# Mutating a nanobody against a DUF2004 domain-containing protein

The target is a DUF2004 domain-containing protein from Bacteroidaceae.

Target sequence: MKTQVTHLGMIDSENRQQSYGARIQLDGKEVYVDLNFYTLRPDASGWAEVYEDYITHLAEHRRTVETALRRDFEKGGIVRKYIDCHLKELPSSILEKMLAPAPPSLSPEERLLSLLSLKRIGLYPGDDAYAVWDYTPGWQYTDQLIVGNTDEAGKLEYVSWES

Starting nanobody, numbered sequentially along the chain: QVQLQESGGGLVQAGGSLRLSCAASGYIFNSAYMGWYRQAPGKEREFVAAILYDDSTEYADSVKGRFTISRDNAKNTVYLQMNSLKPEDTAVYYCAARLFGPPRSKYWGQGTQVTVSS

This is the structural model for those sequences.
Amino acid sequence: MKTQVTHLGMIDSENRQQSYGARIQLDGKEVYVDLNFYTLRPDASGWAEVYEDYITHLAEHRRTVETALRRDFEKGGIVRKYIDCHLKELPSSILEKMLAPAPPSLSPEERLLSLLSLKRIGLYPGDDAYAVWDYTPGWQYTDQLIVGNTDEAGKLEYVSWES
Amino acid sequence: QVQLQESGGGLVQAGGSLRLSCAASGYIFNSAYMGWYRQAPGKEREFVAAILYDDSTEYADSVKGRFTISRDNAKNTVYLQMNSLKPEDTAVYYCAARLFGPPRSKYWGQGTQVTVSS
């Protein structure tokens, strides 16, 4: 059955191979949102209501995720490991370009943390980690992502480094 | 199973052009990050260009204005048009993809050699 949803239009949730996506405005910036039915049971109901509720609260969910990324960094978690690895392993010429937009008064670690930019929100009805929030300092610098993973209510489940 | 196959490499004179192709199988194309990387002898693999799921593009500074990335979703193929080639562009060029589906994985092709003679 086809269902109309905000931003993405008519959705056929029974088409497992189709992905639906659109650019949206979030906090004045374009972000890509996509919806994926890889794991949803064919006869499942209620996914559209969950989707609409999540989409309605994107700005709130973004704050939750970004707060969690900073906390993870401060506790020496995977965000800290990601940042330390990039500062150690990238050539100094690349690091100079990557860090340039951030204030030079900050430590290199704080500069890179501030430059992690949200690029994509993926929604996966039927998965335990309902939504994934993809962050990068820029594709020209690294192919590695920091990912915030939330449940259907926007509660942070975990942070991952996707390489 | 996802597979990436590059083609279009070869020998070319400085100032010339080549078009690389990366044919993908085993996934729906519009649900992936796609990109090109290169590795010259004795150097680390470096980013060249990416085309994102919304058709926005990113380029390394060293290739901006000379290289253009594009895709044809009907053929599951990404292209890299390389113009005004320089000897420093000599490298093995690799296609890479990051899929959005389960598993969320990154895939690499085997590479295609580009050699630019003076």
């Amino acid at each position: 059955m086809k269902t109309q949803v905000t931003h993405l239009g008519m959705i056929d949730s029974e088409n497992r191979q189709q992905s639906y996506g659109a650019r949206i405005q979030l906090d004045g910036k374009e972000v890509y949102v996509d919806l994926n039915f890889y794991t949803l049971r064919p006869d499942a109901s209620g996914w559209a209501e969950v989707y609409e509720d999540y989409i309605t609260h994107l700005a709130e969910h973004r704050r939750t995720v970004e707060t969690a990324l900073r906390r993870d960094f401060e506790k020496g978690g995977i965000v800290r490991k990601y940042i330390d690895c990039h500062l150690k392993e990238l050539p100094s010429s690349i690091l100079e370009k990557m860090l340039a937009p951030a204030p030079p008064s900050l430590s290199p670690e704080e500069r890179l943390l501030s430059l992690l930019s949200l690029k994509r929100i993926g929604l996966y009805p039927g998965d335990d980690a309902y939504a994934v929030w993809d962050y990068t300092p820029g594709w020209q610098y690294t192919d590695q992502l920091i990912v915030g993973n939330t449940d259907e209510a926007g509660k942070l489940e975990y942070v991952s480094w996707e390489s | 199973q996802v597979q990436l196959q590059e083609s279009g490499g070869g020998l070319v004179q400085a100032g010339g052009s080549l078009r690389l192709s990366c044919a993908a199988s085993g996934y729906i194309f519009n649900s992936a990050y796609m990109g090109w990387y290169r590795q010259a002898p004795g150097k680390e693999r470096e980013f060249v260009a990416a085309i994102l799921y919304d058709d926005s593009t990113e380029y390394a500074d060293s290739v901006k204005g000379r290289f253009t990335i594009s895709r044809d979703n009907a053929k599951n193929t990404v292209y890299l048009q390389m113009n005004s080639l320089k000897p420093e562009d000599t490298a093995v060029y690799y296609c890479a993809a990051r899929l959005f589906g389960p598993p969320r994985s990154k895939y690499w092709g085997q590479g295609t050699q580009v050699t630019v003679s003076s």

All structures and binding changes described here are computed predictions, not laboratory measurements.

1. The first design carries R98M in the binder's CDR3 loop. The starting nanobody has no reliable placement on the target, so no contacts can be assigned to R98. With R98M, the binder's predicted hold on the target is essentially unchanged. The methionine variant cannot be placed either, so the result says little about the value of a positive charge here. The starting sequence remains the working design.

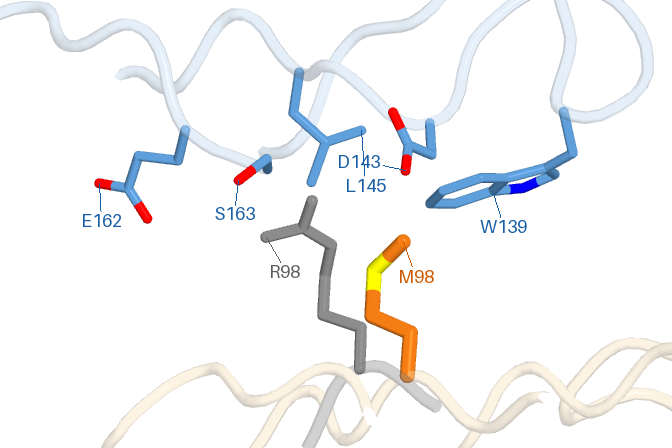
R98M is shown with target W139, D143 and E162, with the old side chain in gray, the new one in orange and the target residues in blue. Throughout, dashed lines are the polar contacts of just the one model drawn; the discussion ignores those that don't recur across predictions.

2. R104L replaces another CDR3 arginine, whose partners are likewise unknown, with a hydrophobic residue. The mutation is predicted to disfavor complex formation and is dropped. Losing the charge may be costly, but there is no dependable model of the complex to show why.

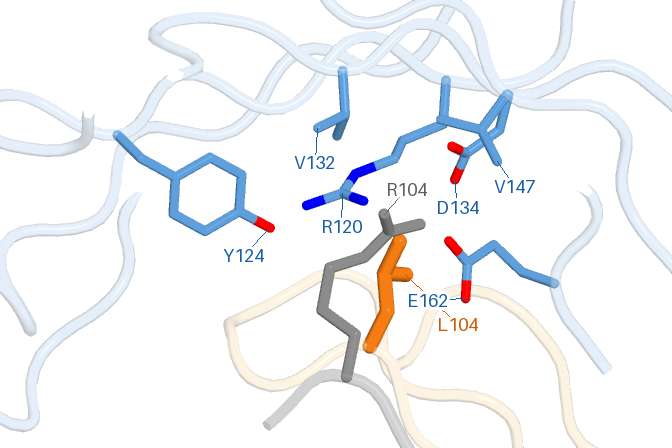
R104L is shown with target R120, D134 and E162.

3. I28T puts a small polar side chain in CDR1, in place of an isoleucine with no assignable contacts. The computed verdict is a roughly equivalent binder. The nanobody's position remains uncertain, and the working design keeps I28.

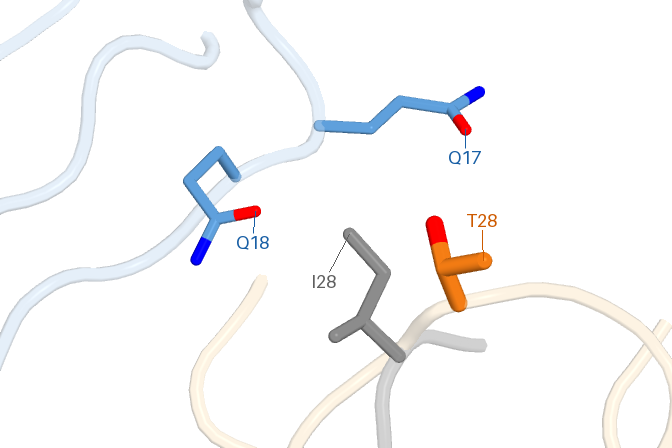
I28T is shown with target Q17 and Q18.

4. P102K and P103K replace adjacent CDR3 prolines, neither with known partners. For binding to the target, the pair is predicted to be detrimental, and it is set aside. No clear binding mode emerges. Removing both prolines may make the loop too flexible, although the effects of the two mutations cannot be separated.

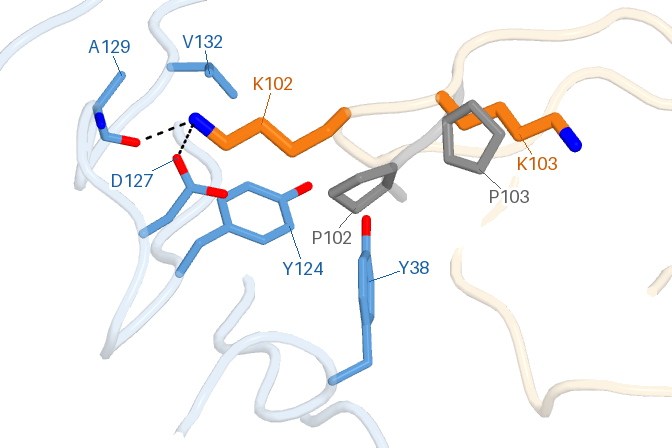
P102K and P103K are shown with target Y38, Y124 and D127, with the old binder laid onto the new pose.

5. R104N returns to CDR3 residue R104, still without defined contacts, and substitutes a neutral amide. In the modelled complex, the variant binds less favorably than the working design, and its placement is unreliable. Since polar and hydrophobic replacements both fare worse, the charge or reach of arginine probably matters. R104 stays.

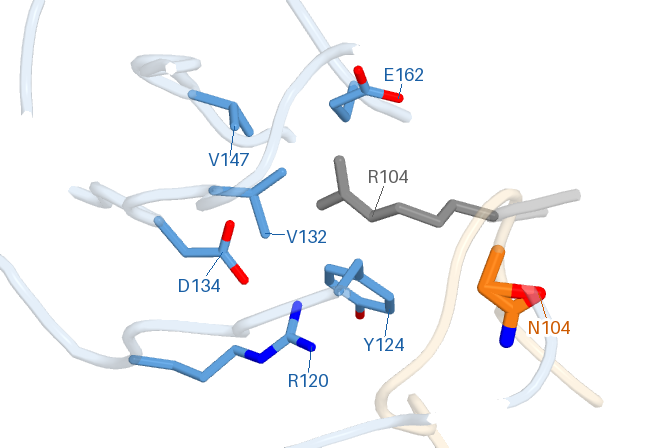
R104N is shown with target R120, D134 and E162.

6. L52K, Y53S and D55Y redistribute charge and aromatic bulk across CDR2, where the original contacts are unresolved. The expectation from the model is that the combination weakens binding. The variant also lacks a trustworthy orientation, so contacts cannot explain the loss. None of these mutations is kept.

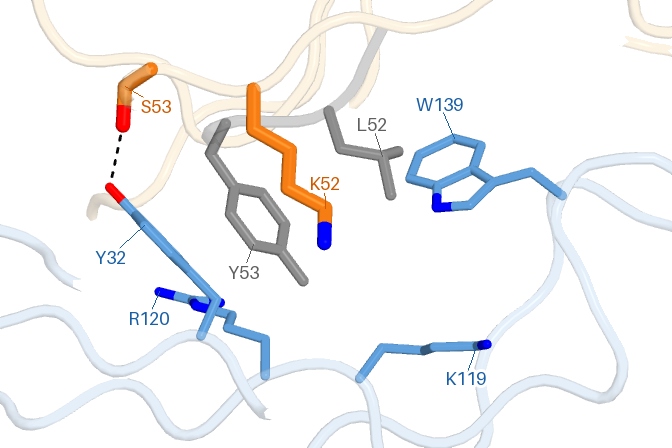
L52K and Y53S are shown with target Y32, K119, R120 and W139.

7. F100W enlarges a CDR3 aromatic residue whose partners are undetermined. With F100W, the binder's predicted hold on the target loosens. The larger indole may be harder to accommodate, but the complex is too uncertain to show this. The starting sequence is still the working design.

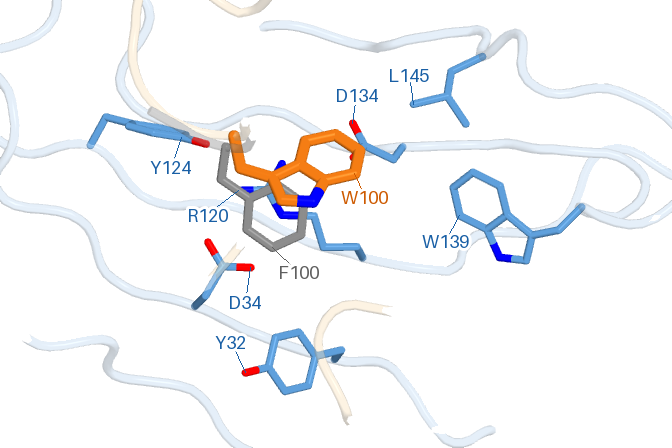
F100W is shown with target R120, Y124, W139 and L145.

8. This design combines L52I and Y53F in CDR2 with P102K in CDR3. None of the old residues has established contacts. Together, the mutations are predicted to favor complex formation, and the variant becomes the working design. The nanobody now takes up a defined position, with I52 against target W139 and F53 against target Y32. Binder K102 lies against target Y124 and D127 and forms a salt bridge with the latter. It also hydrogen bonds to the backbone of target A129, while its own backbone bonds to target Y38. Hydrophobic packing from one loop and charge pairing from another plausibly fix the orientation, though no single mutation can take the credit. P102K also appears in design 4, so a mutation from an unfavorable combination can still belong to a favorable one.

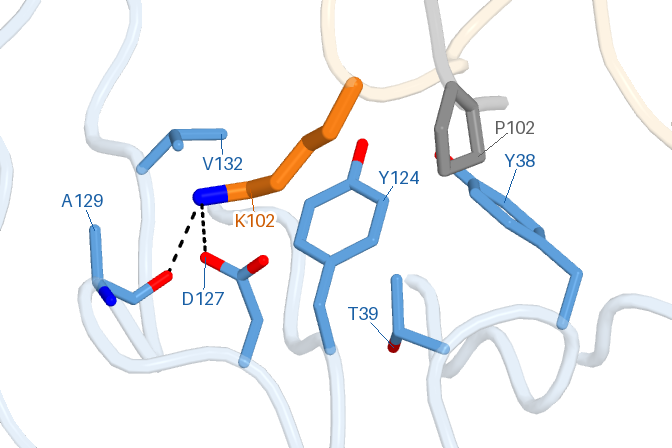
P102K is shown with target Y38, Y124, D127 and A129.

9. F100W is now made in the new working design, where F100 rests against target R120 and hydrogen bonds through its backbone to target Y124. The computed verdict is an impaired binder, and F100 is retained. With tryptophan, the nanobody no longer settles in a definite position. A loss in both backgrounds suggests that the site suits the size or shape of a phenyl ring better than an indole.

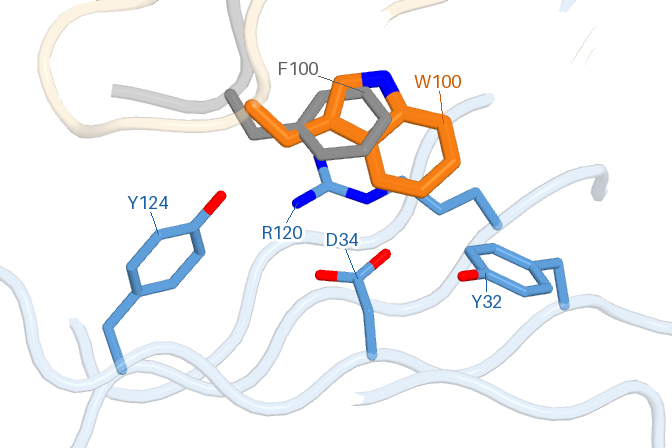
F100W is shown with target Y32, D34, R120 and Y124.

10. S31G in CDR1 is paired with the CDR2 reversion F53Y. Binder S31 has no persistent contact, while F53 packs against target Y32. For binding, the pair is predicted to be detrimental, and neither mutation is adopted. The binding mode becomes uncertain again. The restored hydroxyl may be costly to bury, or glycine may loosen CDR1, and this design cannot distinguish the two.

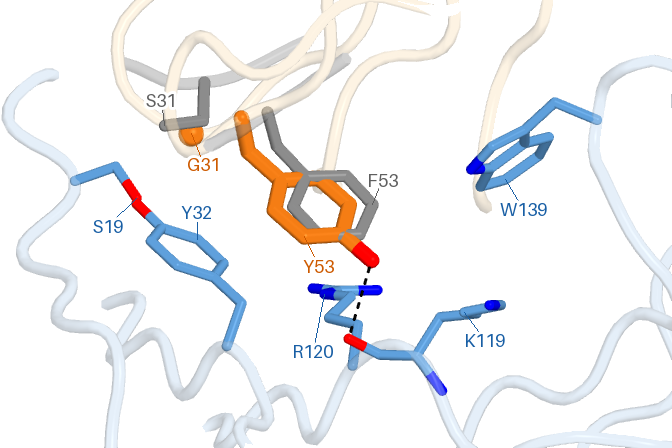
S31G and F53Y are shown with target S19, Y32, K119 and W139.

11. K102L replaces the CDR3 lysine that pairs with target D127 and also contacts target Y38, Y124 and A129. In the modelled complex, the variant binds less favorably than the working design, and it cannot be placed reliably. Leucine can offer nonpolar packing, but its side chain forms neither salt bridges nor hydrogen bonds. This single mutation suggests that the charged tip of K102 helps anchor the loop, and the lysine stays.

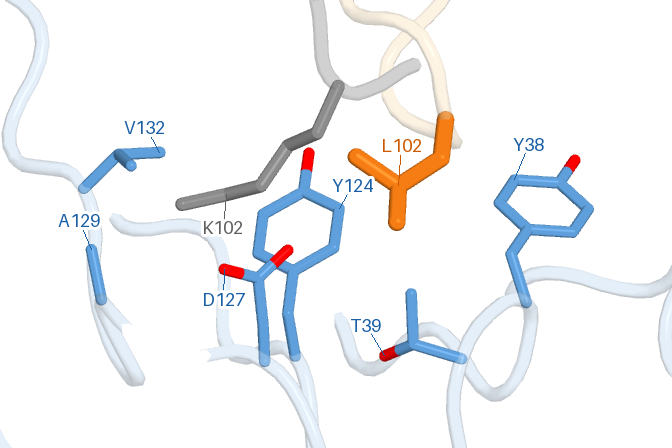
K102L is shown with target Y38, Y124, D127 and A129.

12. I28T in CDR1 comes with F100L in CDR3. Binder I28 only grazes target Q17, whereas F100 packs against target R120 and makes a backbone hydrogen bond to target Y124. The pair is expected to leave binding about the same. T28 still brushes the glutamine, and L100 preserves both interactions of the phenylalanine. In this background, a sizeable hydrophobic side chain seems sufficient at position 100, even without a ring. The working design keeps I28 and F100.

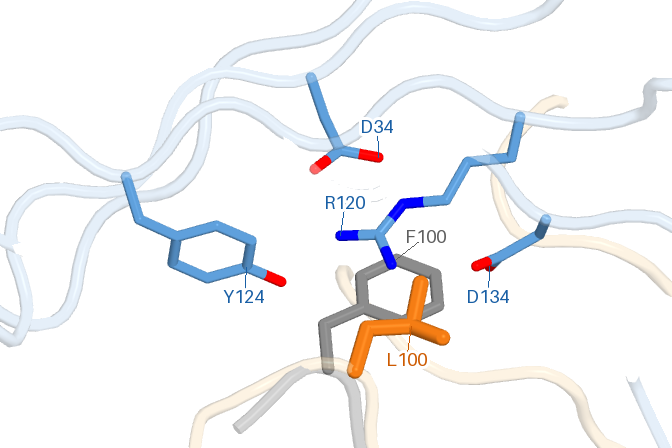
F100L is shown with target D34, R120, Y124 and D134.

13. Y33F removes a hydroxyl from CDR1, and D54A removes a carboxylate from CDR2. Binder Y33 has no consistent partner, while D54 lies against target R23 and Y32. With these mutations, the predicted hold on the target tightens greatly, and both enter the working design. F33 now packs against target W139, and A54 makes no lasting contact. Other binder residues gain interactions too: the I52 backbone hydrogen bonds to target R23, D55 forms a salt bridge with that arginine, and F100 reaches target W139. Removing the polar groups may let the loops seat more closely around the target's tryptophan and arginine, although the share of each mutation is unknown.

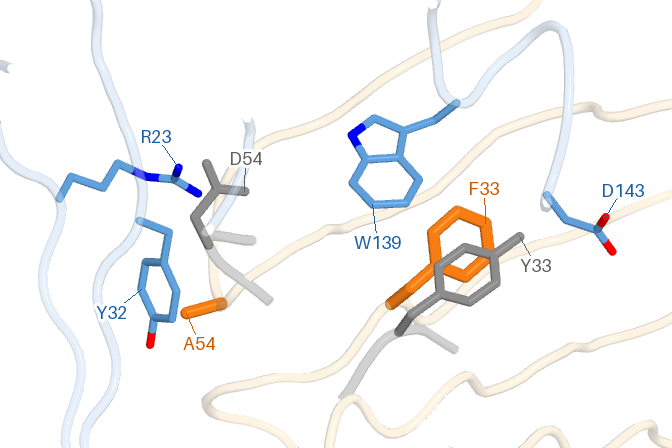
Y33F and D54A are shown with target R23, Y32, W139 and D143.

14. N30T, I52L and R98Y alter CDR1, CDR2 and CDR3, respectively. Binder N30 hydrogen bonds to the backbone of target S19, and I52 contacts target R23 and W139. Binder R98 rests on target D143 and bonds to its backbone. The combination is predicted to disfavor complex formation strongly and is discarded. T30 only skims target Q18 and S19, and L52 trades the isoleucine's contacts for packing against target Y32. Y98 touches target D143 and S163 and still hydrogen bonds to the aspartate, but no longer to its backbone. Binder F53 also loses target W139, and F100 loses target L145. The loops probably shift away from this hydrophobic surface, but the effect cannot be traced to one mutation.

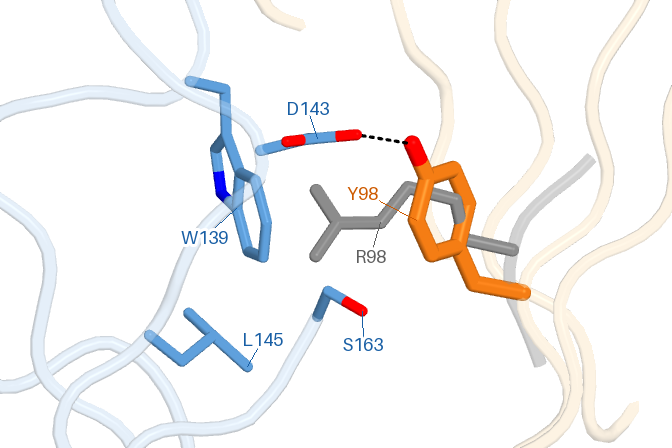
R98Y is shown with target W139, D143, L145 and S163.

15. S56E puts a longer, acidic side chain in CDR2, where serine makes only glancing contact with target R23. The computed verdict is an improved binder, and the mutation is carried forward. E56 forms salt bridges with target R23 and K119. Glutamate appears to supply both the reach and the charge that serine lacks, joining binder D55 at this basic patch.

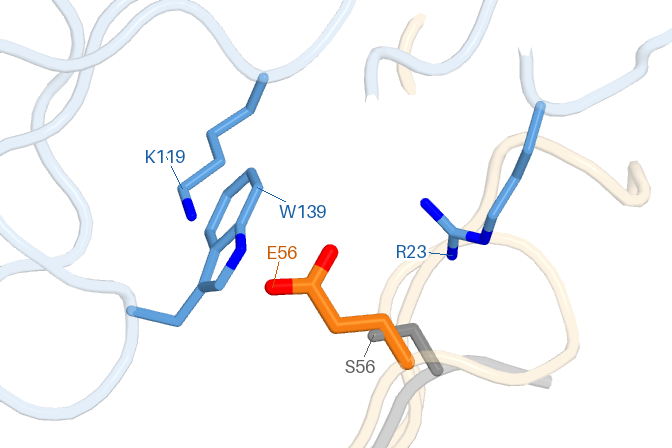
S56E is shown with target R23, K119 and W139.

16. F100E puts an acidic side chain in CDR3. Binder F100 packs against target R120, W139 and L145, and its backbone hydrogen bonds to target R120 and Y124. For binding, the mutation is predicted to be strongly detrimental, so F100 stays. E100 forms a salt bridge with target R120 and a hydrogen bond with target Y124, but the ring's packing is gone. Binder R98 and K106 also lose their packing against target D143 and S163, respectively. The new charge pair apparently cannot repay the lost hydrophobic contact and the cost of taking a carboxylate out of water.

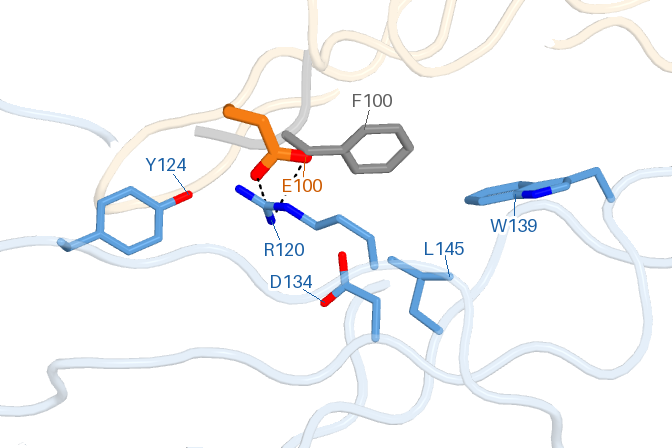
F100E is shown with target R120, Y124, W139 and L145.

17. D55N neutralizes the CDR2 aspartate paired with target R23, and F100G removes the CDR3 side chain lying against target R120, W139 and L145. In the modelled complex, the variant binds far less favorably than the working design, and it is rejected. N55 makes a hydrogen bond in place of the salt bridge, and G100 keeps only the backbone bond to target Y124. Binder E56 loses its bridge to target K119, R98 loses its packing against target D143, and K106 shifts its packing from target S163 to D143. Loss of the ring is a plausible cause, in line with design 16, but the missing charge may contribute as well.

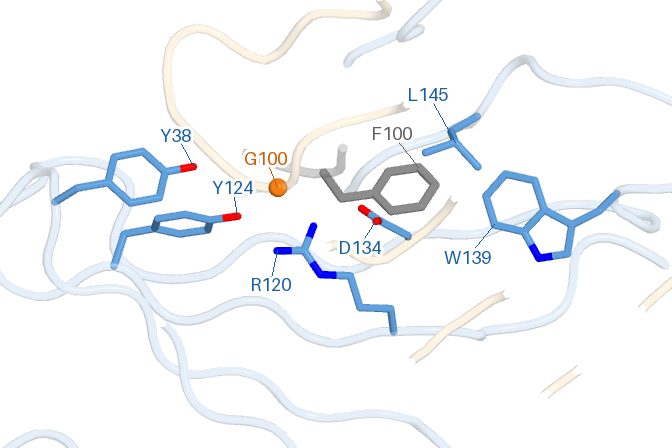
F100G is shown with target R120, Y124, W139 and L145.

Design 15 is the best overall. It carries Y33F, L52I, Y53F, D54A, S56E and P102K, has a confidently modelled interface, and is predicted to bind far better than the starting nanobody.

Final sequence: QVQLQESGGGLVQAGGSLRLSCAASGYIFNSAFMGWYRQAPGKEREFVAAIIFADETEYADSVKGRFTISRDNAKNTVYLQMNSLKPEDTAVYYCAARLFGKPRSKYWGQGTQVTVSS

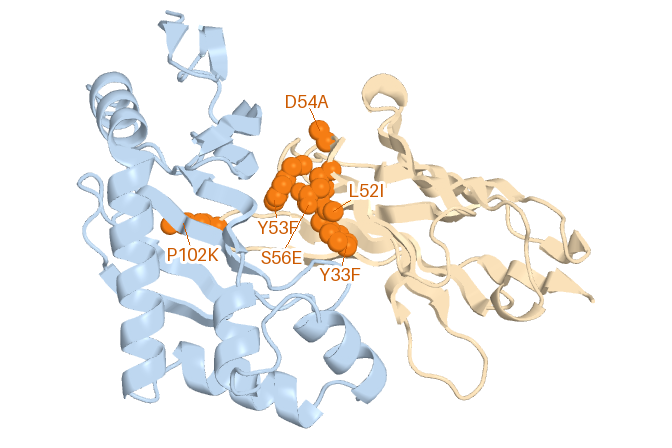
The whole final complex is shown with the target in pale blue, the binder in pale orange and the side chains that differ from the start as orange spheres.

The predictions favor a binder that gathers hydrophobic side chains around target W139, here F33, I52, F53 and F100. The evidence is most direct at binder position 100, where phenylalanine also covers target R120 and L145, and where leucine appears tolerated in an earlier background. The choices at binder positions 33, 52 and 53, like alanine at 54, rest on combined mutations.

Around this center, the predictions favor complementary charges. Acidic binder residues at 55 and 56 meet target R23, with glutamate at 56 also reaching target K119. In CDR3, K102 pairs with target D127, and R104 pairs with target D134 and E162 despite the nearby positive charge of target R120. Binder R98 and K106 both engage target D143. The final model also places binder Y27 at target Q17, F47 and E58 at target Q140, and D61 in a salt bridge with target K97, although no mutation tests these positions.

The predictions argue against tryptophan or glutamate at binder position 100, and probably glycine too. They also argue against giving up the positive charge at 102 or 104, and against accepting a new polar contact at the expense of packing around target W139 and L145.